The target was a DUF1857-domain-containing protein from leotiomyceta.

Target sequence: MVTFNFAYTAPINPPGASPVLTPAQVWTGLQYKVRRAEKFVPVITACEVISEELPASRADGQHVITRRATFAEGAGPKGGGTIVEVCRLYAPCRIDFGQEDGTTVGNYVSVGLAGELMMTYVFEWRVEGVVEGSERARELEGGYVKMAKMAVEGSIDTIRKIVKGEIAMD

Starting antibody Fv, numbered sequentially along each chain: VH: EVQLVESGPGLVQPSQSLSITCTVSGFLLELYSIHWVRQSPGKGLEWLGVILIFSTKKYNAAFISRLSITKDNSKSQVFFKMNSLQPNDTAVYYCDRRFGGGRPTAYWGQGTLVTVSA VL: DVLMTQSPLSLPVSLGDQASISCRSSQTLLDPKGINKLEWYLQKPGQSPKLLIYKASNRAYGVPDRFSGSGSGTDFTLKISRVEAEDLGVYYCFQNLQYPFTFGGGTKLEIK

Modelled complex:
């Protein structure tokens, strides 16, 4: 069993960004993504909320969403199929995703030194049947890095388009 | 359980304004788009507009000069206002929510009949 | 605006028959991902429209498998393999590719 760890950060409002996204807009956009990941990630074909537990309904006060994402054949971290994730939301800036195989993803909104908003995704993929340092391991890592960059940059781009009204909402 | 309920005036005088409130329950309004559709004998089903997440609005061009859609996420209410009503605006007015993710399930209110007196 | 044309306007059937309803759009309904942004609704008397089919061919939750959608681009078909009494009403196609979203004129499925 091999684990791959990677974190990727991109500026939310690079020079020339229009409109300039606020922290509240970014947080709302990330919550929408939990429910509608197919609007954000090209390789996701469907997204279903299985359950949602609001903070008031839990002893620990956590906001918990369990969701199923369906990937295009040959795409995503498992080459297709579905992934069920337990999403823990920490308003206003953090969402943690846990998968059945122990894979985790974090979606974070942070503030840089000059007050600029940054989006960081942190990944730990857990993969069985792969030898560390092998050609297969290197190939998988390359694919995961590409998916991570796509996820961050695509999320920022999609949120901006939704704010501009450029995405048809069904 | 997801529900949408329209509440409107029933009868409106010509040239007056129409206000309808869509009250929703069973979901967080701020994270869903709410569409407005009307149905009349002469024109069938017409899509009027939508209020998206972030309160971005899209209106059918035929209505844009006289239509306003707003919402209050904390009250779970969407507000539909249309000015300068005429008798051919008589219709059943609906609010609807389209998708909950994955396998879409559309949720429509029961509709509210609005009659513009001749 | 994308014009949605349905035929026939009225479709009389006997219970147990197969029924077929056509919808044609004035422009392609394929989005950049190759997904047809076409839905089918059934409105029974006195009720709000209910979603039957989305993305041209996917059944909504709880819709019986006797309903099937097909077609792509500009030409779409809804089929009912064995009509039941609960299937009677008016069927609408609907495009959600571009604003303003638009409905077809409806097809009334009724008993002969």

All structures and binding outcomes here were predicted, and none was backed by experiment.

## Candidate 1: VH G101K

Against the target, the VH G101K variant was predicted to perform worse than the reference, the starting design. This CDR-H3 glycine had lain lightly against target R35, R36, C47 and E48, and lysine left no reliable binding pose. A long, positive side chain may have been unwelcome beside those arginines.

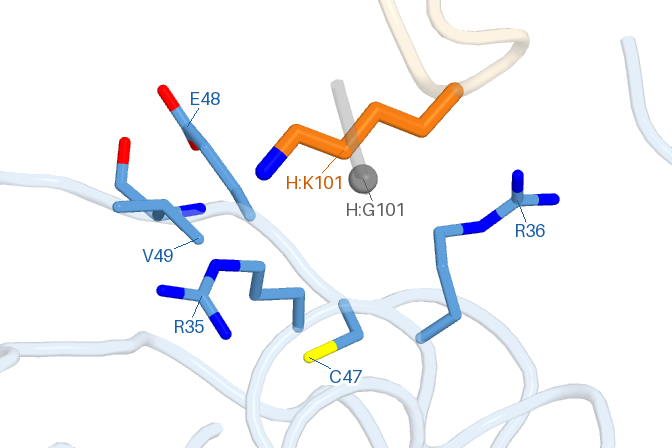
VH G101K near target R35, R36, C47 and E48, with the old side chain gray, the new one orange and target residues blue. In every panel, a dashed line is a polar contact in that particular model; the text counts only contacts that most of the models share.

## Candidate 2: VH I53G

VH I53G, compared with the reference, was predicted to reduce affinity. The CDR-H2 isoleucine had rested on target Y32 and I162, both helical residues. With glycine the complex could not be placed confidently, suggesting that this hydrophobic contact helped seat the loop.

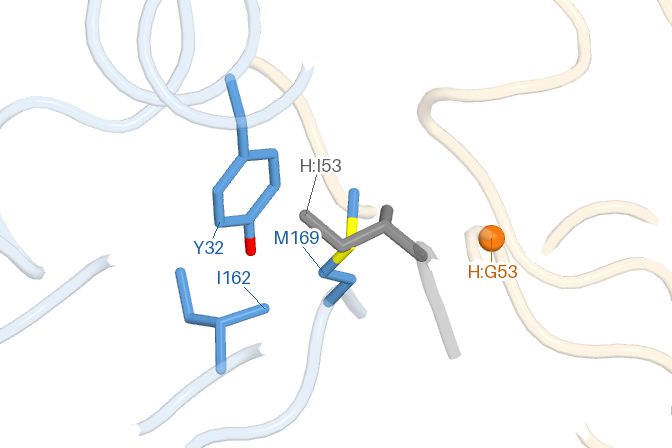
VH I53G with target Y32, I162 and M169.

## Candidate 3: VH Y32W

The VH Y32W mutant was expected to bind less avidly than the reference. The CDR-H1 tyrosine had lain against target R35, whereas tryptophan gave no dependable pose. Aromatic rings often pair well with arginine, but the larger indole perhaps did not fit.

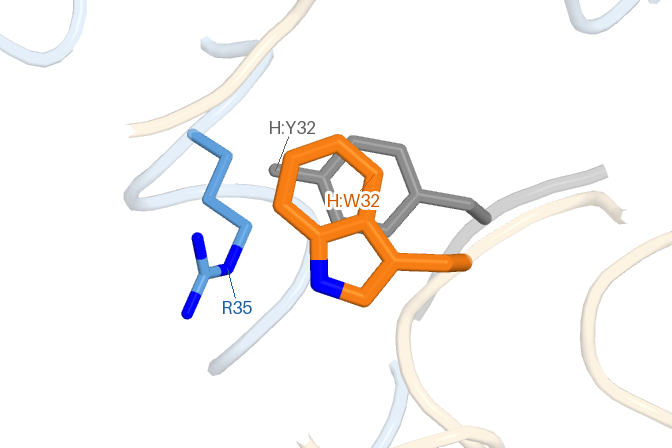
VH Y32W beside target R35.

## Candidate 4: VH L31Y

The VH L31Y variant performed on par with the reference in the prediction. In CDR-H1, tyrosine kept leucine's packing against target Q31 and R35, reached T28 and hydrogen-bonded to Q31. VH E30 gained contact with target T28, and VH I53 with M169, but VL K55 lost its hydrogen bond to the target T45 backbone. Gains and losses may have cancelled, and leucine stayed.

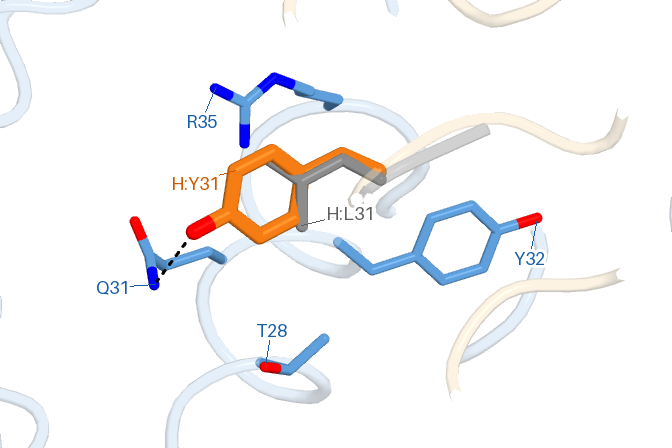
VH L31Y with target T28, Q31, Y32 and R35.

## Candidate 5: VH G101R

VH G101R was predicted to weaken binding relative to the reference. As with lysine, glycine's light contact with target R35, R36, C47 and E48 gave way to an uncertain pose. Both replacements were long and positive, so size and charge could not be separated as causes.

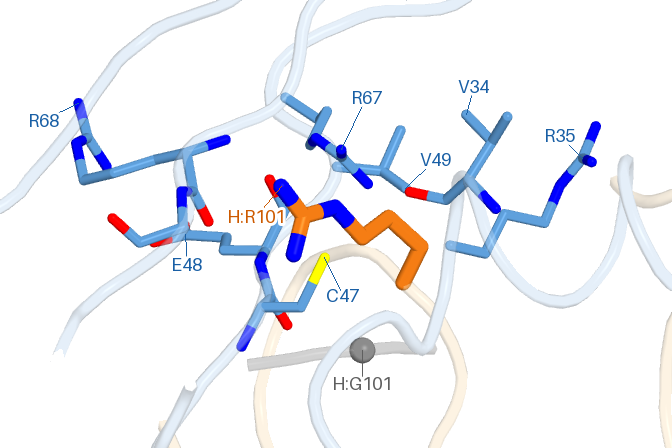
VH G101R, laid onto the earlier design's pose, near target R35, C47, E48 and V49.

## Candidate 6: VH I53T

The VH I53T mutant was expected to hold the target less tightly than the reference. Threonine kept isoleucine's branching, yet no trustworthy pose emerged. Being smaller and more polar, it probably failed, like glycine, to supply enough hydrophobic surface for target Y32 and I162.

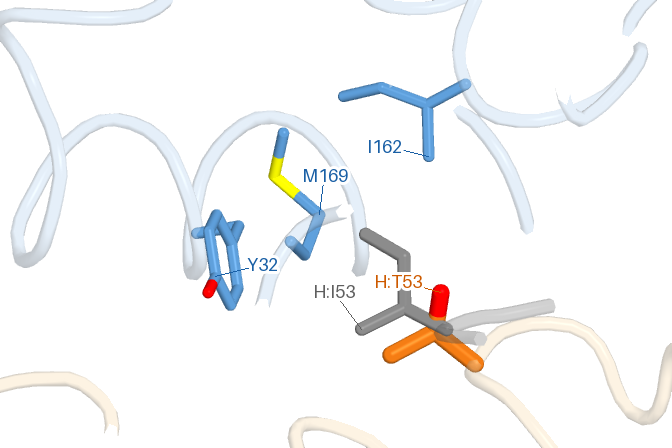
VH I53T with target Y32, I162 and M169.

## Candidate 7: VH F99D

Against the target, the VH F99D variant was predicted to perform far better than the reference, and replaced it. Both phenylalanine and aspartate only grazed target R36 and D170 from CDR-H3. VH I53 gained packing on target M169, but that had also happened in candidate 4 without benefit. The contacts did not explain the gain, though a negative charge may have suited the neighborhood of R36.

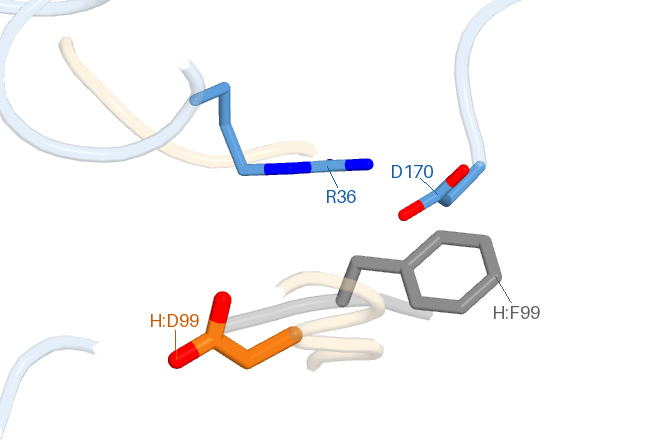
VH F99D near target R36 and D170.

## Candidate 8: VH F54G

VH F54G, compared with the F99D reference, was predicted to lower affinity. The CDR-H2 ring had spanned target Q25, T28, I162 and V163, while glycine merely brushed I162. VH T56 gained a hydrogen bond to the target V163 backbone and contact with G165, which apparently could not replace that broad packing.

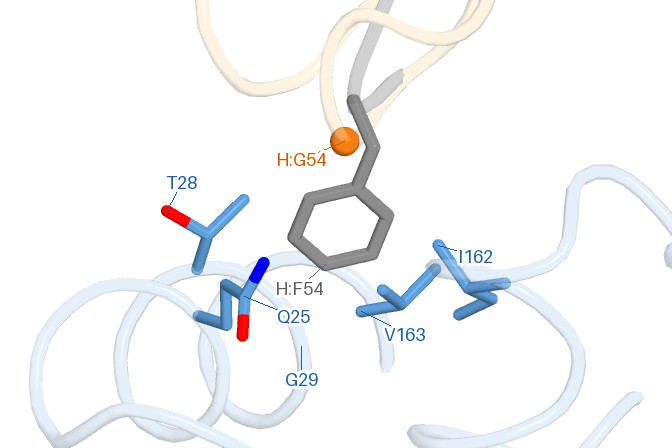
VH F54G with target Q25, T28, I162 and V163.

## Candidate 9: VL K33I

The VL K33I mutant was expected to bind less avidly than the reference. The CDR-L1 lysine had hydrogen-bonded to the backbone of target E38. Isoleucine, whose side chain cannot donate a hydrogen bond, made no lasting target contact, which probably accounted for the decline.

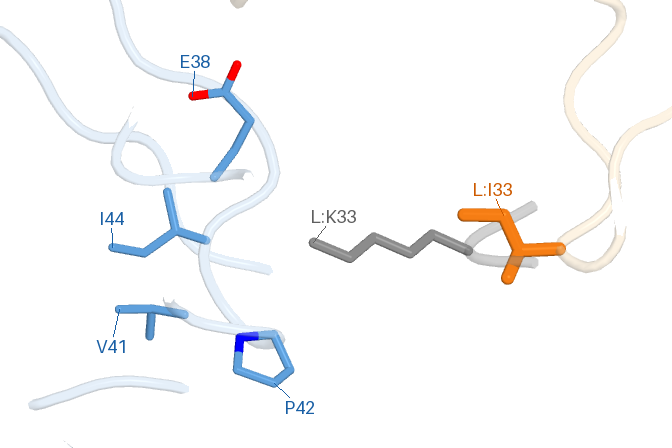
VL K33I with target E38, V41, P42 and I44.

## Candidate 10: VH G101K

On the F99D background, the VH G101K variant performed far worse than the reference in the prediction. Glycine had been skimming target R36, E38, C47 and D170, and lysine again left the pose unresolved. The nearby acidic residues evidently did not make room for a long, basic side chain.

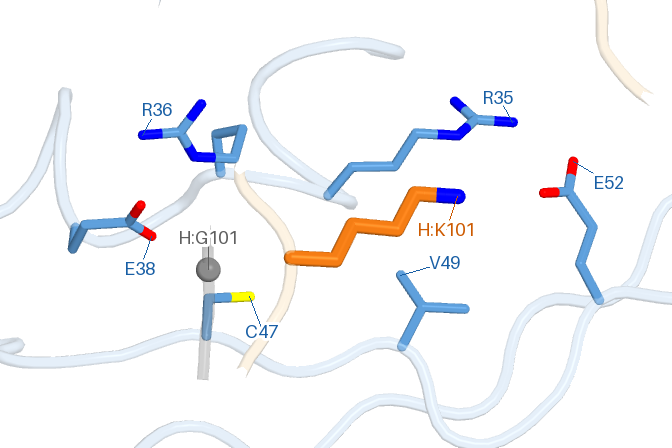
VH G101K near target R35, R36, E38 and C47.

## Candidate 11: VH L52Q

VH L52Q was predicted to enhance affinity greatly over the reference, and was carried forward with F99D. From CDR-H2, leucine and glutamine both packed against target M169, so the contacts left the improvement unexplained. Glutamine may have offered a more favorable polar tip while its methylene groups still met the methionine.

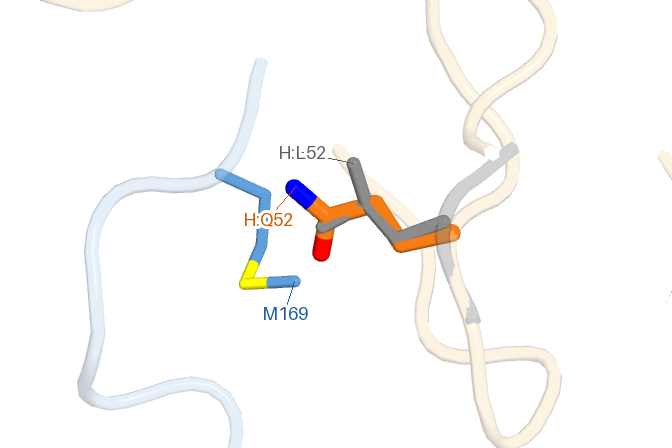
VH L52Q beside target M169.

## Candidate 12: VH L28P

The VH L28P mutant was expected to bind about as well as the F99D+L52Q reference, and was not kept. The CDR-H1 leucine had leaned on target L54, whereas proline only glanced off R35. That hydrophobic pairing therefore seemed to contribute little.

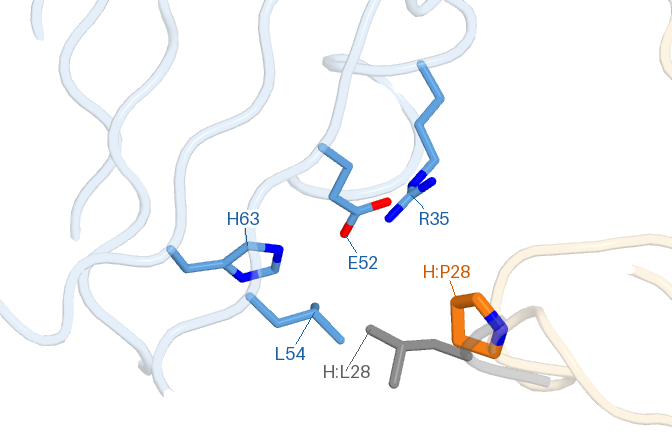
VH L28P with target R35, E52, L54 and H63.

## Candidate 13: VH Y32E

Against the target, the VH Y32E variant was predicted to fare worse than the reference. Tyrosine had lightly touched target R35 and E52. Glutamate stayed marginally in contact with R35 without forming a salt bridge, although VL K37 gained one with target D170. Together with the tryptophan result, this suggested that tyrosine's particular size and shape suited the site.

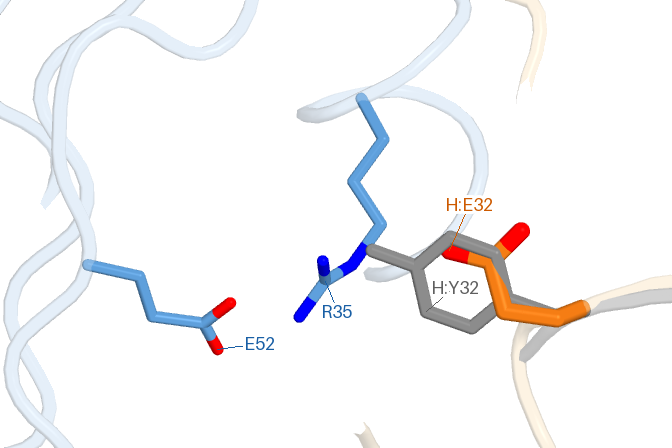
VH Y32E near target R35 and E52.

## Candidate 14: VH G102F

VH G102F was predicted to roughly preserve the reference's affinity, and was not adopted. The CDR-H3 glycine had shared a backbone-to-backbone hydrogen bond with C47, in a target strand; phenylalanine instead rested on A46. VH E30 gained a hydrogen bond to target Q31, while VH R103 lost its packing on E48. It looked like an even trade.

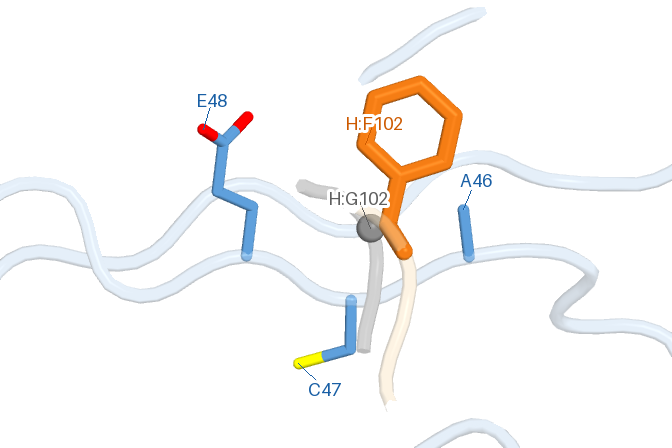
VH G102F with target A46, C47 and E48.

## Candidate 15: VH T56I

The VH T56I mutant was expected to bind more avidly, and became the new reference. In CDR-H2, threonine had only grazed target I162 and V163, but isoleucine settled against V163 and G165. VH E30 gained a hydrogen bond to target Q31, VH S33 met D170, and VH I53 traded I162 for T28. The larger nonpolar side chain plausibly covered this helix end better.

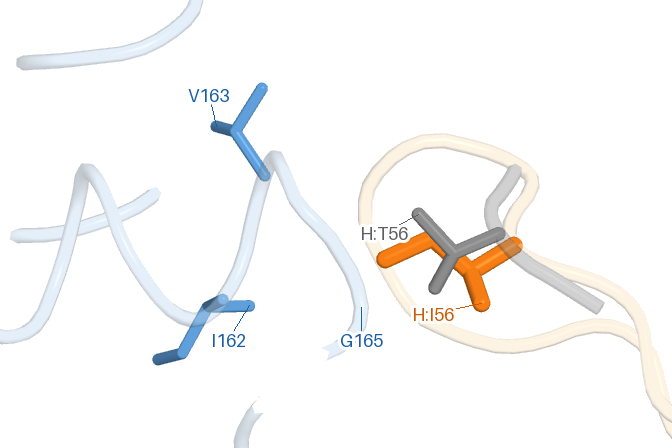
VH T56I with target I162, V163 and G165.

## Candidate 16: VH G100L

In the prediction, the VH G100L variant roughly matched the F99D+L52Q+T56I reference, which was retained. The CDR-H3 glycine's backbone had hydrogen-bonded to target R36 and D170. Leucine kept only the D170 bond but also packed on that residue, as did VH R98. VH Y32 lost its hydrogen bond to target R35, and VH S33 its packing on D170, perhaps offsetting the gains.

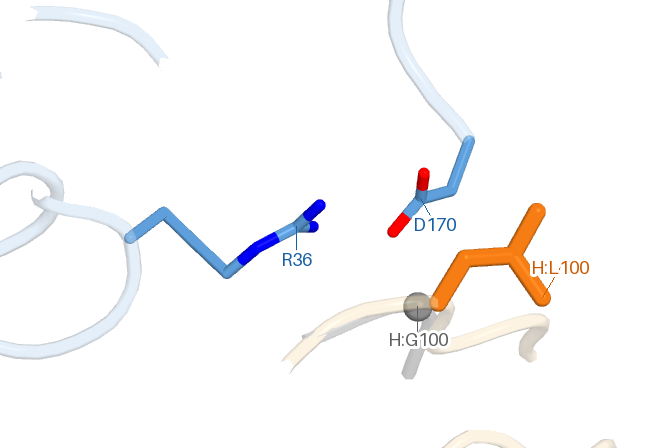
VH G100L with target R36 and D170.

## Candidate 17: VH G101K

VH G101K, compared with this reference, was predicted to reduce affinity sharply. Glycine had lain close to target R36, E38 and C47, whereas lysine brushed E48, V49 and I50. VH E30 gained a hydrogen bond to target T28, but VH Y32 lost its bond to R35, and VH S33 and G100 lost their packing and backbone bond, respectively, with D170. Accommodating lysine seemed to disturb the surrounding interface.

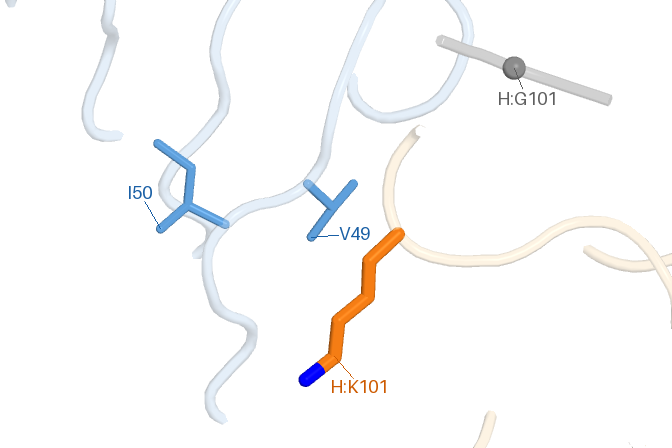
VH G101K near target V49 and I50, with the old binder laid onto the new pose.

## What the predictions favored

The best design carried VH F99D+L52Q+T56I. It was predicted to bind far better than the starting design, with a confidently modelled interface.

Final sequence: VH: EVQLVESGPGLVQPSQSLSITCTVSGFLLELYSIHWVRQSPGKGLEWLGVIQIFSIKKYNAAFISRLSITKDNSKSQVFFKMNSLQPNDTAVYYCDRRDGGGRPTAYWGQGTLVTVSA VL: DVLMTQSPLSLPVSLGDQASISCRSSQTLLDPKGINKLEWYLQKPGQSPKLLIYKASNRAYGVPDRFSGSGSGTDFTLKISRVEAEDLGVYYCFQNLQYPFTFGGGTKLEIK

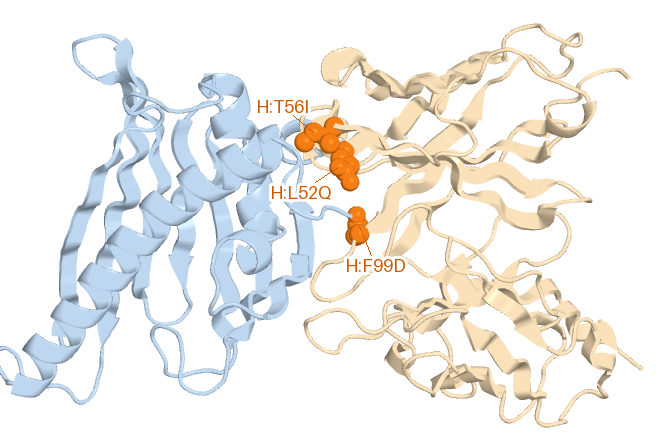
The whole final complex, with the target pale blue, the binder pale orange and side chains differing from the start as orange spheres.

The predictions favored substantial hydrophobic side chains in CDR-H2: VH I53 against target T28, Y32 and M169, VH F54 across Q25, T28, I162 and V163, and VH I56 on V163 and G165. Polar residues were strongly preferred nearby, with glutamine at VH 52 and aspartate at VH 99, though direct contacts explained neither.

Target R35 was best served by tyrosine at VH 32, which finally both packed on it and hydrogen-bonded to it. VH S33 and H35 bonded to the target D170 backbone. CDR-H3 reached target R36, D170 and C47 through the backbones of VH G100 and G102, while VH R103 formed a salt bridge with E48. VH 28, 31, 100 and 102 each tolerated the one replacement tried, without benefit.

The predictions argued against shrinking VH I53 or F54, putting tryptophan or glutamate at VH 32, and replacing VL K33 with isoleucine, although that lysine was not among the final design's main contacts. Most consistently, they favored glycine over a long, positive side chain at VH 101.